The target was the pentacotripeptide-repeat region of a PRORP domain-containing protein.

Target sequence: MGHVIWDEMHQKGCCPDENSYAVLIGGLIRQDRSGDACRYLEEMLEKGMKAPQLDYNKFASDISKTGNTFILEELARKMNFVGKFEESNILASWVVMMKKNAKRREPTKSASQFI

Starting minibinder sequence: SLNSAILSNDEIDEVTNAVMMKMHKNPAMFREAFEADEEAIARGEATEDDGSGELGQMLDELLSELGVHHPEAKRRLRREIKESLREIRALQ

Co-folded model of the target and the binder:
């Protein structure tokens, strides 16, 4: 698949550019492989490249389904640090929504809503 | 029912999530209104579930679009949404 060719490029000394990352990451998100996409997005940001235009809502939604919100928190901070405020807001919103949804379902929380 | 004074947890989740998604379409406008609302609260000129001001009016319009019309349900949801916006700001 696309990531196999990617690894071969690195082994042969080819350096992917921002567009190559965007195509790979976007494809992984469309294939419901947002966990793999996350790894490449982090690698891209570590190299000082600009965050690509992606479907950040689908990405965050997919990651949220795994229950692993700490990675979205980390990415939100990184995006904010590099000036990608709208993208950071999307990621942080999913973290807060998931935490609030879970908090509302705690038995103590439900009882207090009637008092 | 979204038209009642008291919403279930599932209804609150659905509506607050939908409002957050709509806010992403105009993030600068909502951020400005949110900061103004926070300043008014700090000065004692507003409360957290207050429907006055630009943010309150924006939220009431979005809530009506989503089918929430009861004033008590709107008050609860405005409080929930403003609290979420503070938590989002704190994460960044």
């Amino acid at each position: 698949m696309g990531h196999v060719i990617w690894d071969e490029m690195h082994q042969k000394g080819c350096c992917p550019d921002e567009n190559s990352y965007a195509v790979l990451i976007g494809g992984l998100i469309r294939q419901d492989r947002s966990g793999d996409a996350c790894r490449y997005l982090e690698e891209m940001l570590e190299k000082g490249m600009k965050a690509p235009q992606l479907d950040y809502n689908k990405f965050a939604s997919d990651i949220s389904k795994t229950g692993n919100t700490f990675i979205l928190e980390e990415l939100a901070r990184k995006m904010n640090f590099v000036g990608k405020f709208e993208e950071s807001n999307i990621l942080a919103s999913w973290v807060v929504m998931m935490k609030k949804n879970a908090k509302r379902r705690e038995p103590t929380k439900s009882a207090s809503q009637f008092i | 029912s979204l038209n009642s004074a008291i919403l279930s947890n599932d209804e609150i989740d659905e509506v607050t999530n939908a409002v957050m998604m709509k806010m992403h379409k105009n993030p600068a406008m909502f951020r400005e209104a949110f900061e103004a609302d926070e300043e008014a609260i700090a000065r004692g000129e507003a409360t957290e579930d207050d429907g006055s001001g630009e943010l309150g009016q924006m939220l009431d319009e979005l809530l009506s679009e989503l089918g929430v019309h009861h004033p008590e349900a709107k008050r609860r949801l405005r409080r929930e949404i403003k609290e979420s916006l503070r938590e989002i700001r704190a994460l960044q």

All structures and binding outcomes described here came from a structure prediction model, and none was measured.

## Round 1: E83V

E83V, in the binder's fourth helix, was predicted to bind far more weakly than the starting design. The glutamate had formed a salt bridge with target K100, whereas the short, uncharged valine found no steady partner. Binder S84 picked up a hydrogen bond to K100, apparently a poor substitute. The effects also reached helix 1, where binder N9, D10 and I12 lost interactions with target R104 and R105.

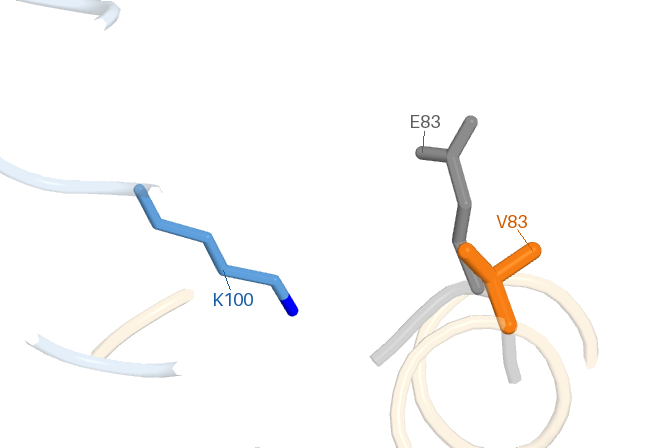
E83V beside target K100, with the old side chain in gray, the new one in orange and the target residue in blue. Each close-up shows one of several predicted models, with close polar atoms joined by dashes; the text goes by what most predictions agree on, which may be fewer bonds.

## Round 2: E83R

E83R ranked lower than the starting design, which remained the incumbent. Reversing the charge removed the salt bridge to target K100, and the arginine made no lasting contact. Binder E80 and S84 both engaged K100 instead, while N9 and I12 loosened their hold on target R104. The replacement salt bridge from E80 may be why arginine cost less than valine had.

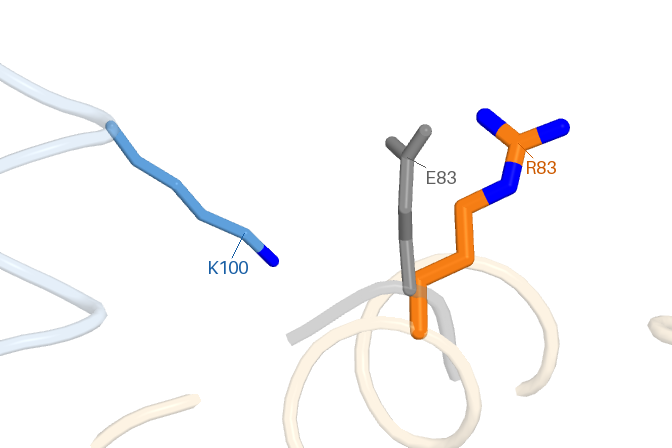
E83R, shown with target K100.

## Round 3: E87Q

Predicted binding was much weaker with E87Q, one turn further along helix 4. Binder E87 had rested against target V96 and paired with target K100. Glutamine, nearly the same shape, kept the packing but lost the salt bridge, which suggests that the charge was what mattered. Binder E80 and S84 again took up K100 without rescuing the design, and helix 1 shed contacts with target N101 and R104.

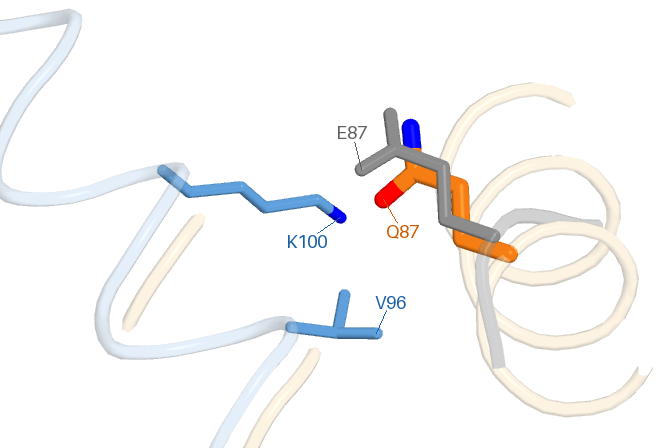
E87Q, shown with target V96 and K100.

## Round 4: N9D

N9D, at the start of helix 1, was inferior to the incumbent by the score. The asparagine had lain against target R104 and hydrogen bonded to its backbone. Aspartate stayed in contact but lost the hydrogen bond, and binder I12 came away from R104. An acid might seem suited to this basic patch, but a carboxylate cannot donate a hydrogen bond as an amide can, and that may have been the cost.

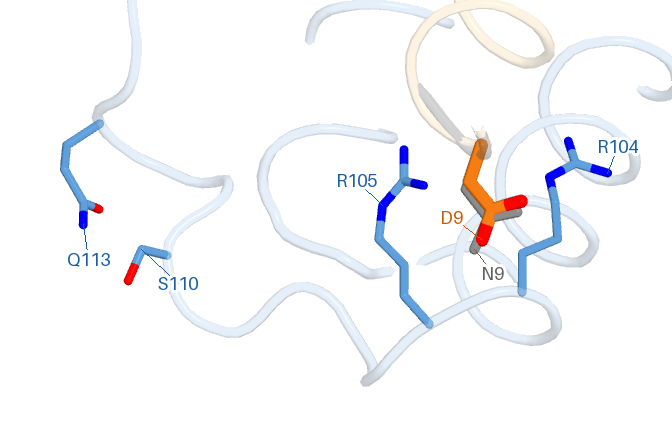
N9D among target R104, R105, S110 and Q113.

## Round 5: E87K

E87K was predicted to be strongly deleterious. The model could not place the variant on the target with confidence, so there were no new contacts to read. The mutation replaced an acidic partner of target K100 with another lysine, and the likely explanation is that an attraction became a repulsion.

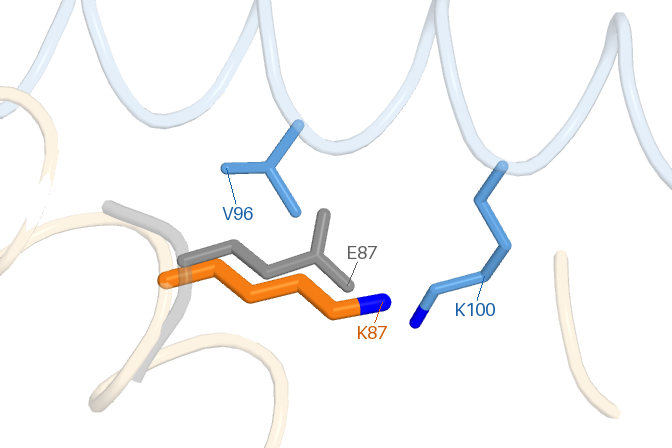
E87K, with target V96 and K100 drawn.

## Round 6: E87R

E87R also ranked far lower than the incumbent, and again no reliable binding mode emerged. Arginine has enough aliphatic chain to lie against target V96 as the glutamate had, but it cannot form a salt bridge with target K100. Together with the glutamine and lysine results, this pointed to a need for negative charge at binder position 87.

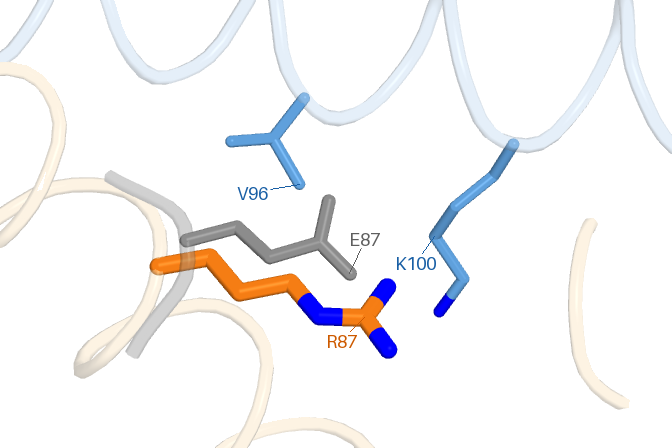
E87R, with target V96 and K100 drawn.

## Round 7: R76L

With R76L, earlier in helix 4, the binder was predicted to bind more weakly. Binder R76 had sat close to target R104, a seemingly unfavorable pairing of like charges. Leucine removed that pairing and made no steady contact of its own, and the rest of the interface was unchanged. The contacts do not explain this loss.

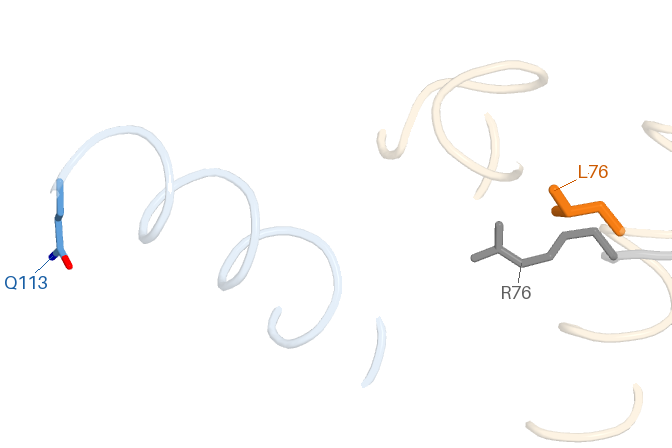
R76L, shown with target Q113.

## Round 8: I88T

I88T, near the end of helix 4, was predicted to bind more tightly and became the incumbent. Isoleucine had packed against target A92, S93 and V96. With the smaller threonine the binder shifted, and the side chain met target S93, V96 and M97. Binder N17 moved from target M97 to W94, binder N9 traded its backbone hydrogen bond with target R104 for one with R105, and binder P27 left target E86.

Threonine keeps the branched shape of isoleucine with less bulk and an added hydroxyl, which may suit a surface that includes a serine. The gain could equally have come from the overall reseating.

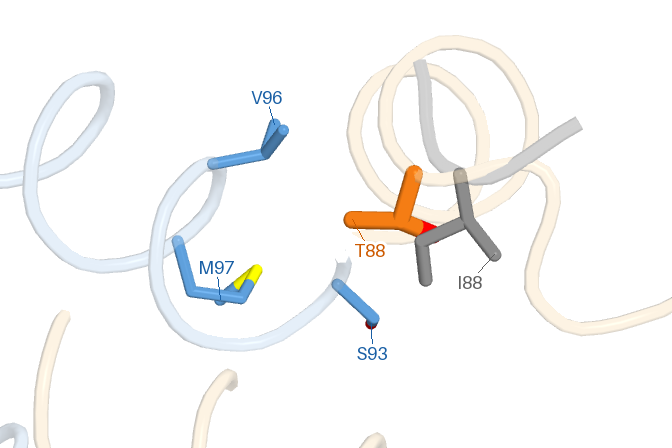
I88T with target S93, V96 and M97, the old binder superimposed on the new pose.

## Round 9: N17W

N17W, made in helix 1 of the I88T design, was far inferior by the score. Binder N17 had touched target W94 and hydrogen bonded to target N101. Tryptophan gave up that bond and spread across target S93, W94 and M97, and the binder shifted again. Some contacts appeared, including binder T16 against target M97, but binder N9 lost target R105 and binder I12 lost target R104. Accommodating the large ring probably unseated the start of the helix.

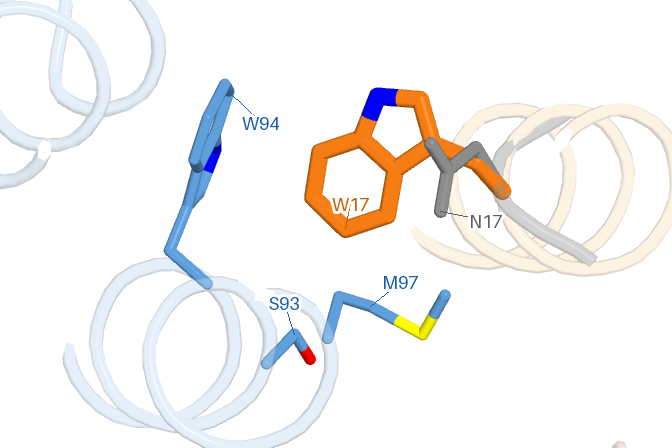
N17W with target S93, W94 and M97, the old binder superimposed on the new pose.

## Round 10: N17F

Predicted binding was far weaker for N17F as well, and the model settled on no trustworthy complex. Phenylalanine could not have kept the side-chain hydrogen bond to target N101. Although target W94 and M97 offer a hydrophobic surface, the two aromatic results suggested that a rigid ring fitted poorly here.

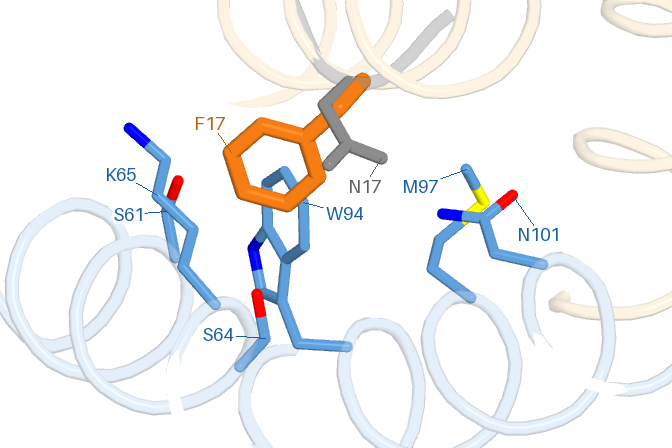
N17F overlaid on the earlier design's pose, with target residues including W94, M97 and N101.

## Round 11: E87H

E87H ranked far below the incumbent. In the I88T design, binder E87 lay against target K100 without a salt bridge, yet replacing it with histidine left the model unable to dock the binder convincingly. A mostly neutral ring offers little attraction to lysine, so the acid may have been contributing even without a close ion pair.

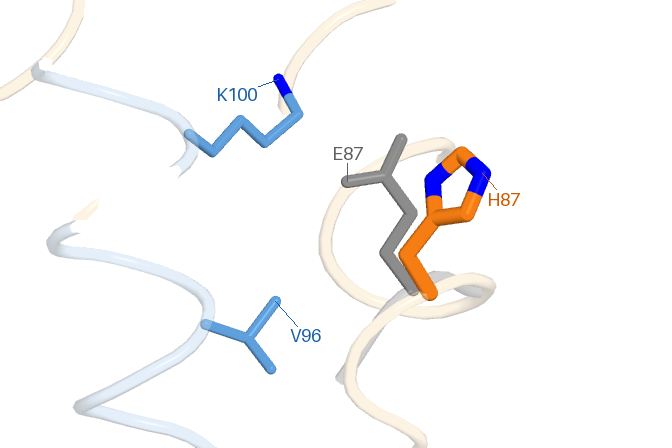
E87H overlaid on the earlier design's pose, with target V96 and K100.

## Round 12: N17Q

N17Q was predicted to be highly deleterious, although it added only a methylene. No dependable pose remained to compare with the asparagine's contacts to target W94 and N101. The longer side chain may have carried the amide out of register with N101, but that is conjecture, and the size of the loss is unexplained.

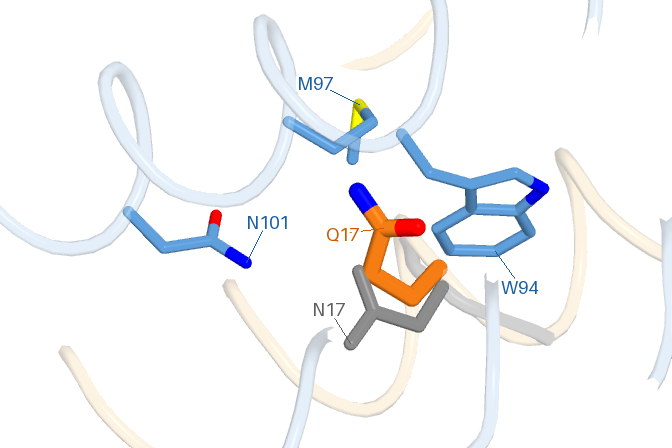
N17Q overlaid on the earlier design's pose, with target W94, M97 and N101.

## Round 13: N17K

N17K was superior by the score and was carried forward alongside I88T. Lysine dropped the hydrogen bond to target N101 and lay against both W94 and M97, so that bond was evidently dispensable. Binder N9 returned from target R105 to the backbone of R104, and binder P27 regained target E86. Target N57 exchanged a hydrogen bond with binder M21 for one with binder H24.

A slender, flexible chain can plausibly cover this hydrophobic patch while leaving its charged tip in solvent. The aromatic rings were bulkier and stiffer, and glutamine offered a shorter nonpolar stretch.

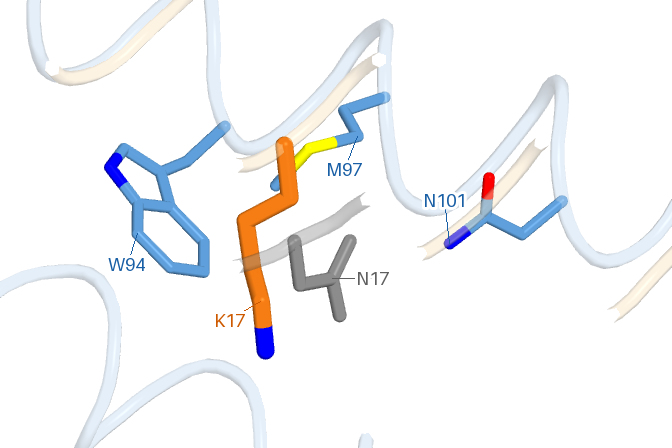
N17K, shown with target W94, M97 and N101.

## Round 14: N9Y

N9Y was predicted to bind more weakly than the I88T+N17K incumbent. Tyrosine packed against target R104 and R105 and made a backbone hydrogen bond with R105, but the asparagine's bond to the R104 backbone was gone. At the far end of the interface, binder L91 and Q92 lost hydrogen bonds to target R77, N80 and N89. As with N9D, the small amide seemed the better fit.

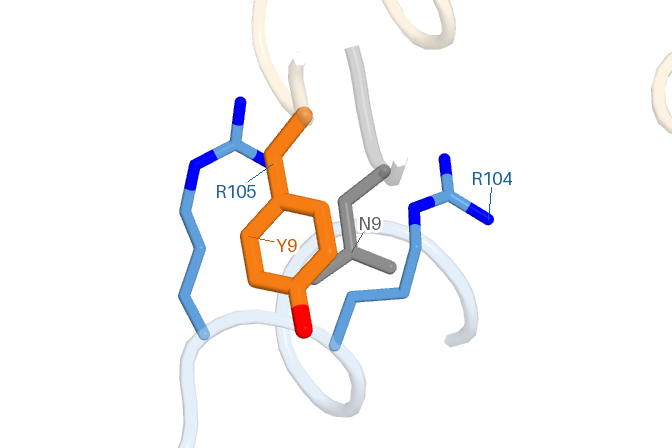
N9Y beside target R104 and R105.

## Round 15: E83R

E83R, now made in the I88T+N17K design, ranked far lower. Binder E83 had still been paired with target K100, and with arginine there the binder could not be placed reliably. Losing the salt bridge and adding a like charge was the probable cause. The penalty was larger than in round 2, so the mutations kept since then had not made this acid expendable.

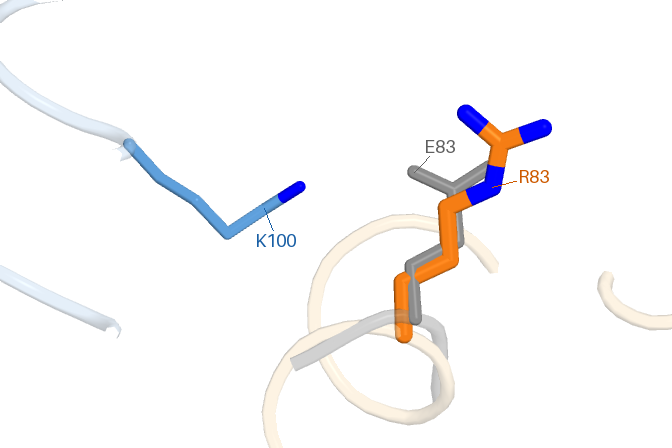
E83R overlaid on the earlier design's pose, with target K100.

## Round 16: S8T

S8T, in the loop before helix 1, was predicted to be neutral and was not kept. Neither serine nor threonine made steady contact with the target, so the added methyl presumably had little to act on. The distant backbone hydrogen bond between binder L91 and target R77 disappeared at no evident cost.

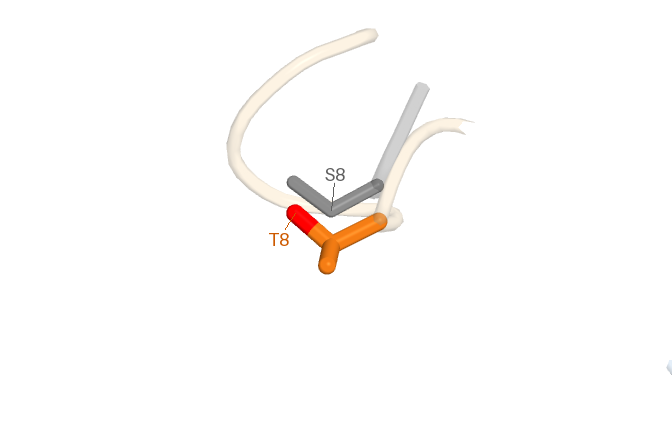
S8T, with no target residue near enough to be drawn.

## Round 17: D10S

D10S ranked about level with the incumbent, which stayed in place. Binder D10, in helix 1, had formed a salt bridge with target R105, and serine only grazed that residue. The bond between binder L91 and target R77 was again lost. Binder D13 also paired with R105, which may have made the D10 bridge redundant.

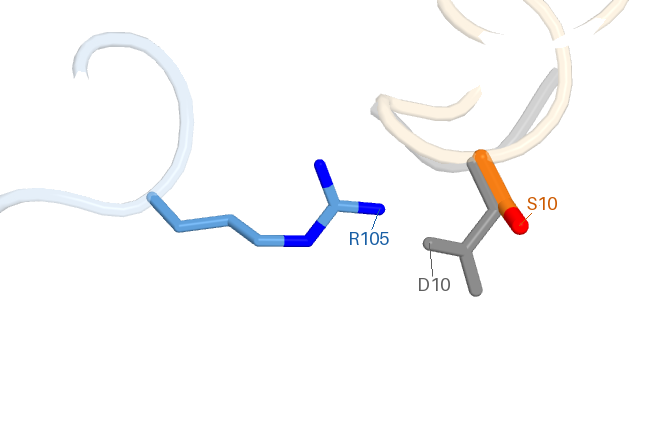
D10S beside target R105.

## Round 18: T16D

T16D left predicted binding essentially unchanged and was not adopted. This helix 1 threonine had only brushed target R104, whereas aspartate formed a salt bridge with it. Binder S84 also gained contact with target K100, while binder L91 lost its bond to target R77. Since R104 already had binder D13 and E80 as partners, another acid probably had little to add.

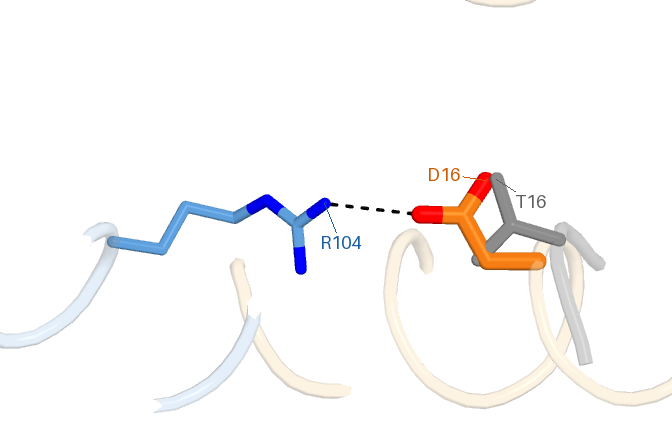
T16D beside target R104.

## The final design and what the target favors

The best design was I88T+N17K, which ranked far higher than the start and had a confidently predicted interface.

Final sequence: SLNSAILSNDEIDEVTKAVMMKMHKNPAMFREAFEADEEAIARGEATEDDGSGELGQMLDELLSELGVHHPEAKRRLRREIKESLRETRALQ

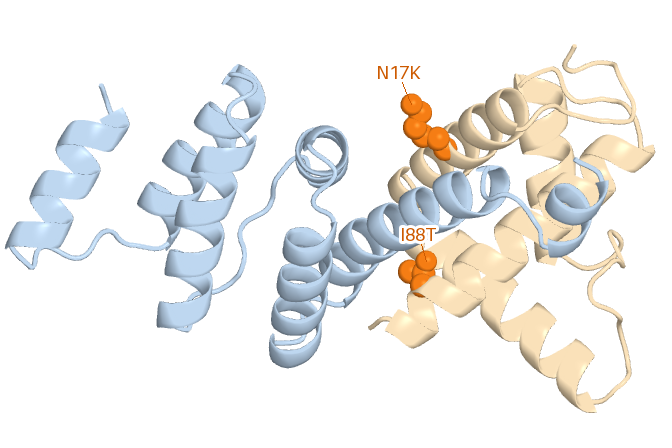
The whole final complex, with the target in pale blue, the binder in pale orange and the side chains changed by I88T+N17K as orange spheres.

The predictions favor a binder that meets the target's basic K100, R104 and R105 with acids from helices 1 and 4. The clearest preference is for glutamate at binder positions 83 and 87, facing K100, where every neutral or basic replacement tried ranked lower. Binder D13 and E80 pair with the arginine patch, though neither was tested, and removing the acid at binder position 10 or adding one at 16 made little difference. Nearby, the predictions favor keeping binder N9, with its hydrogen bond to the target backbone, and binder R76, despite its like-charged neighbor.

Along the target surface from A92 to M97, they favor modest or flexible side chains: threonine over isoleucine at binder position 88, and lysine at 17. Binder M21, H24, L91 and Q92 make much of the remaining modelled interface but were never varied. The changes to avoid, by these predictions, are loss of negative charge opposite target K100, an aromatic ring or glutamine at binder position 17, and aspartate or tyrosine at binder position 9.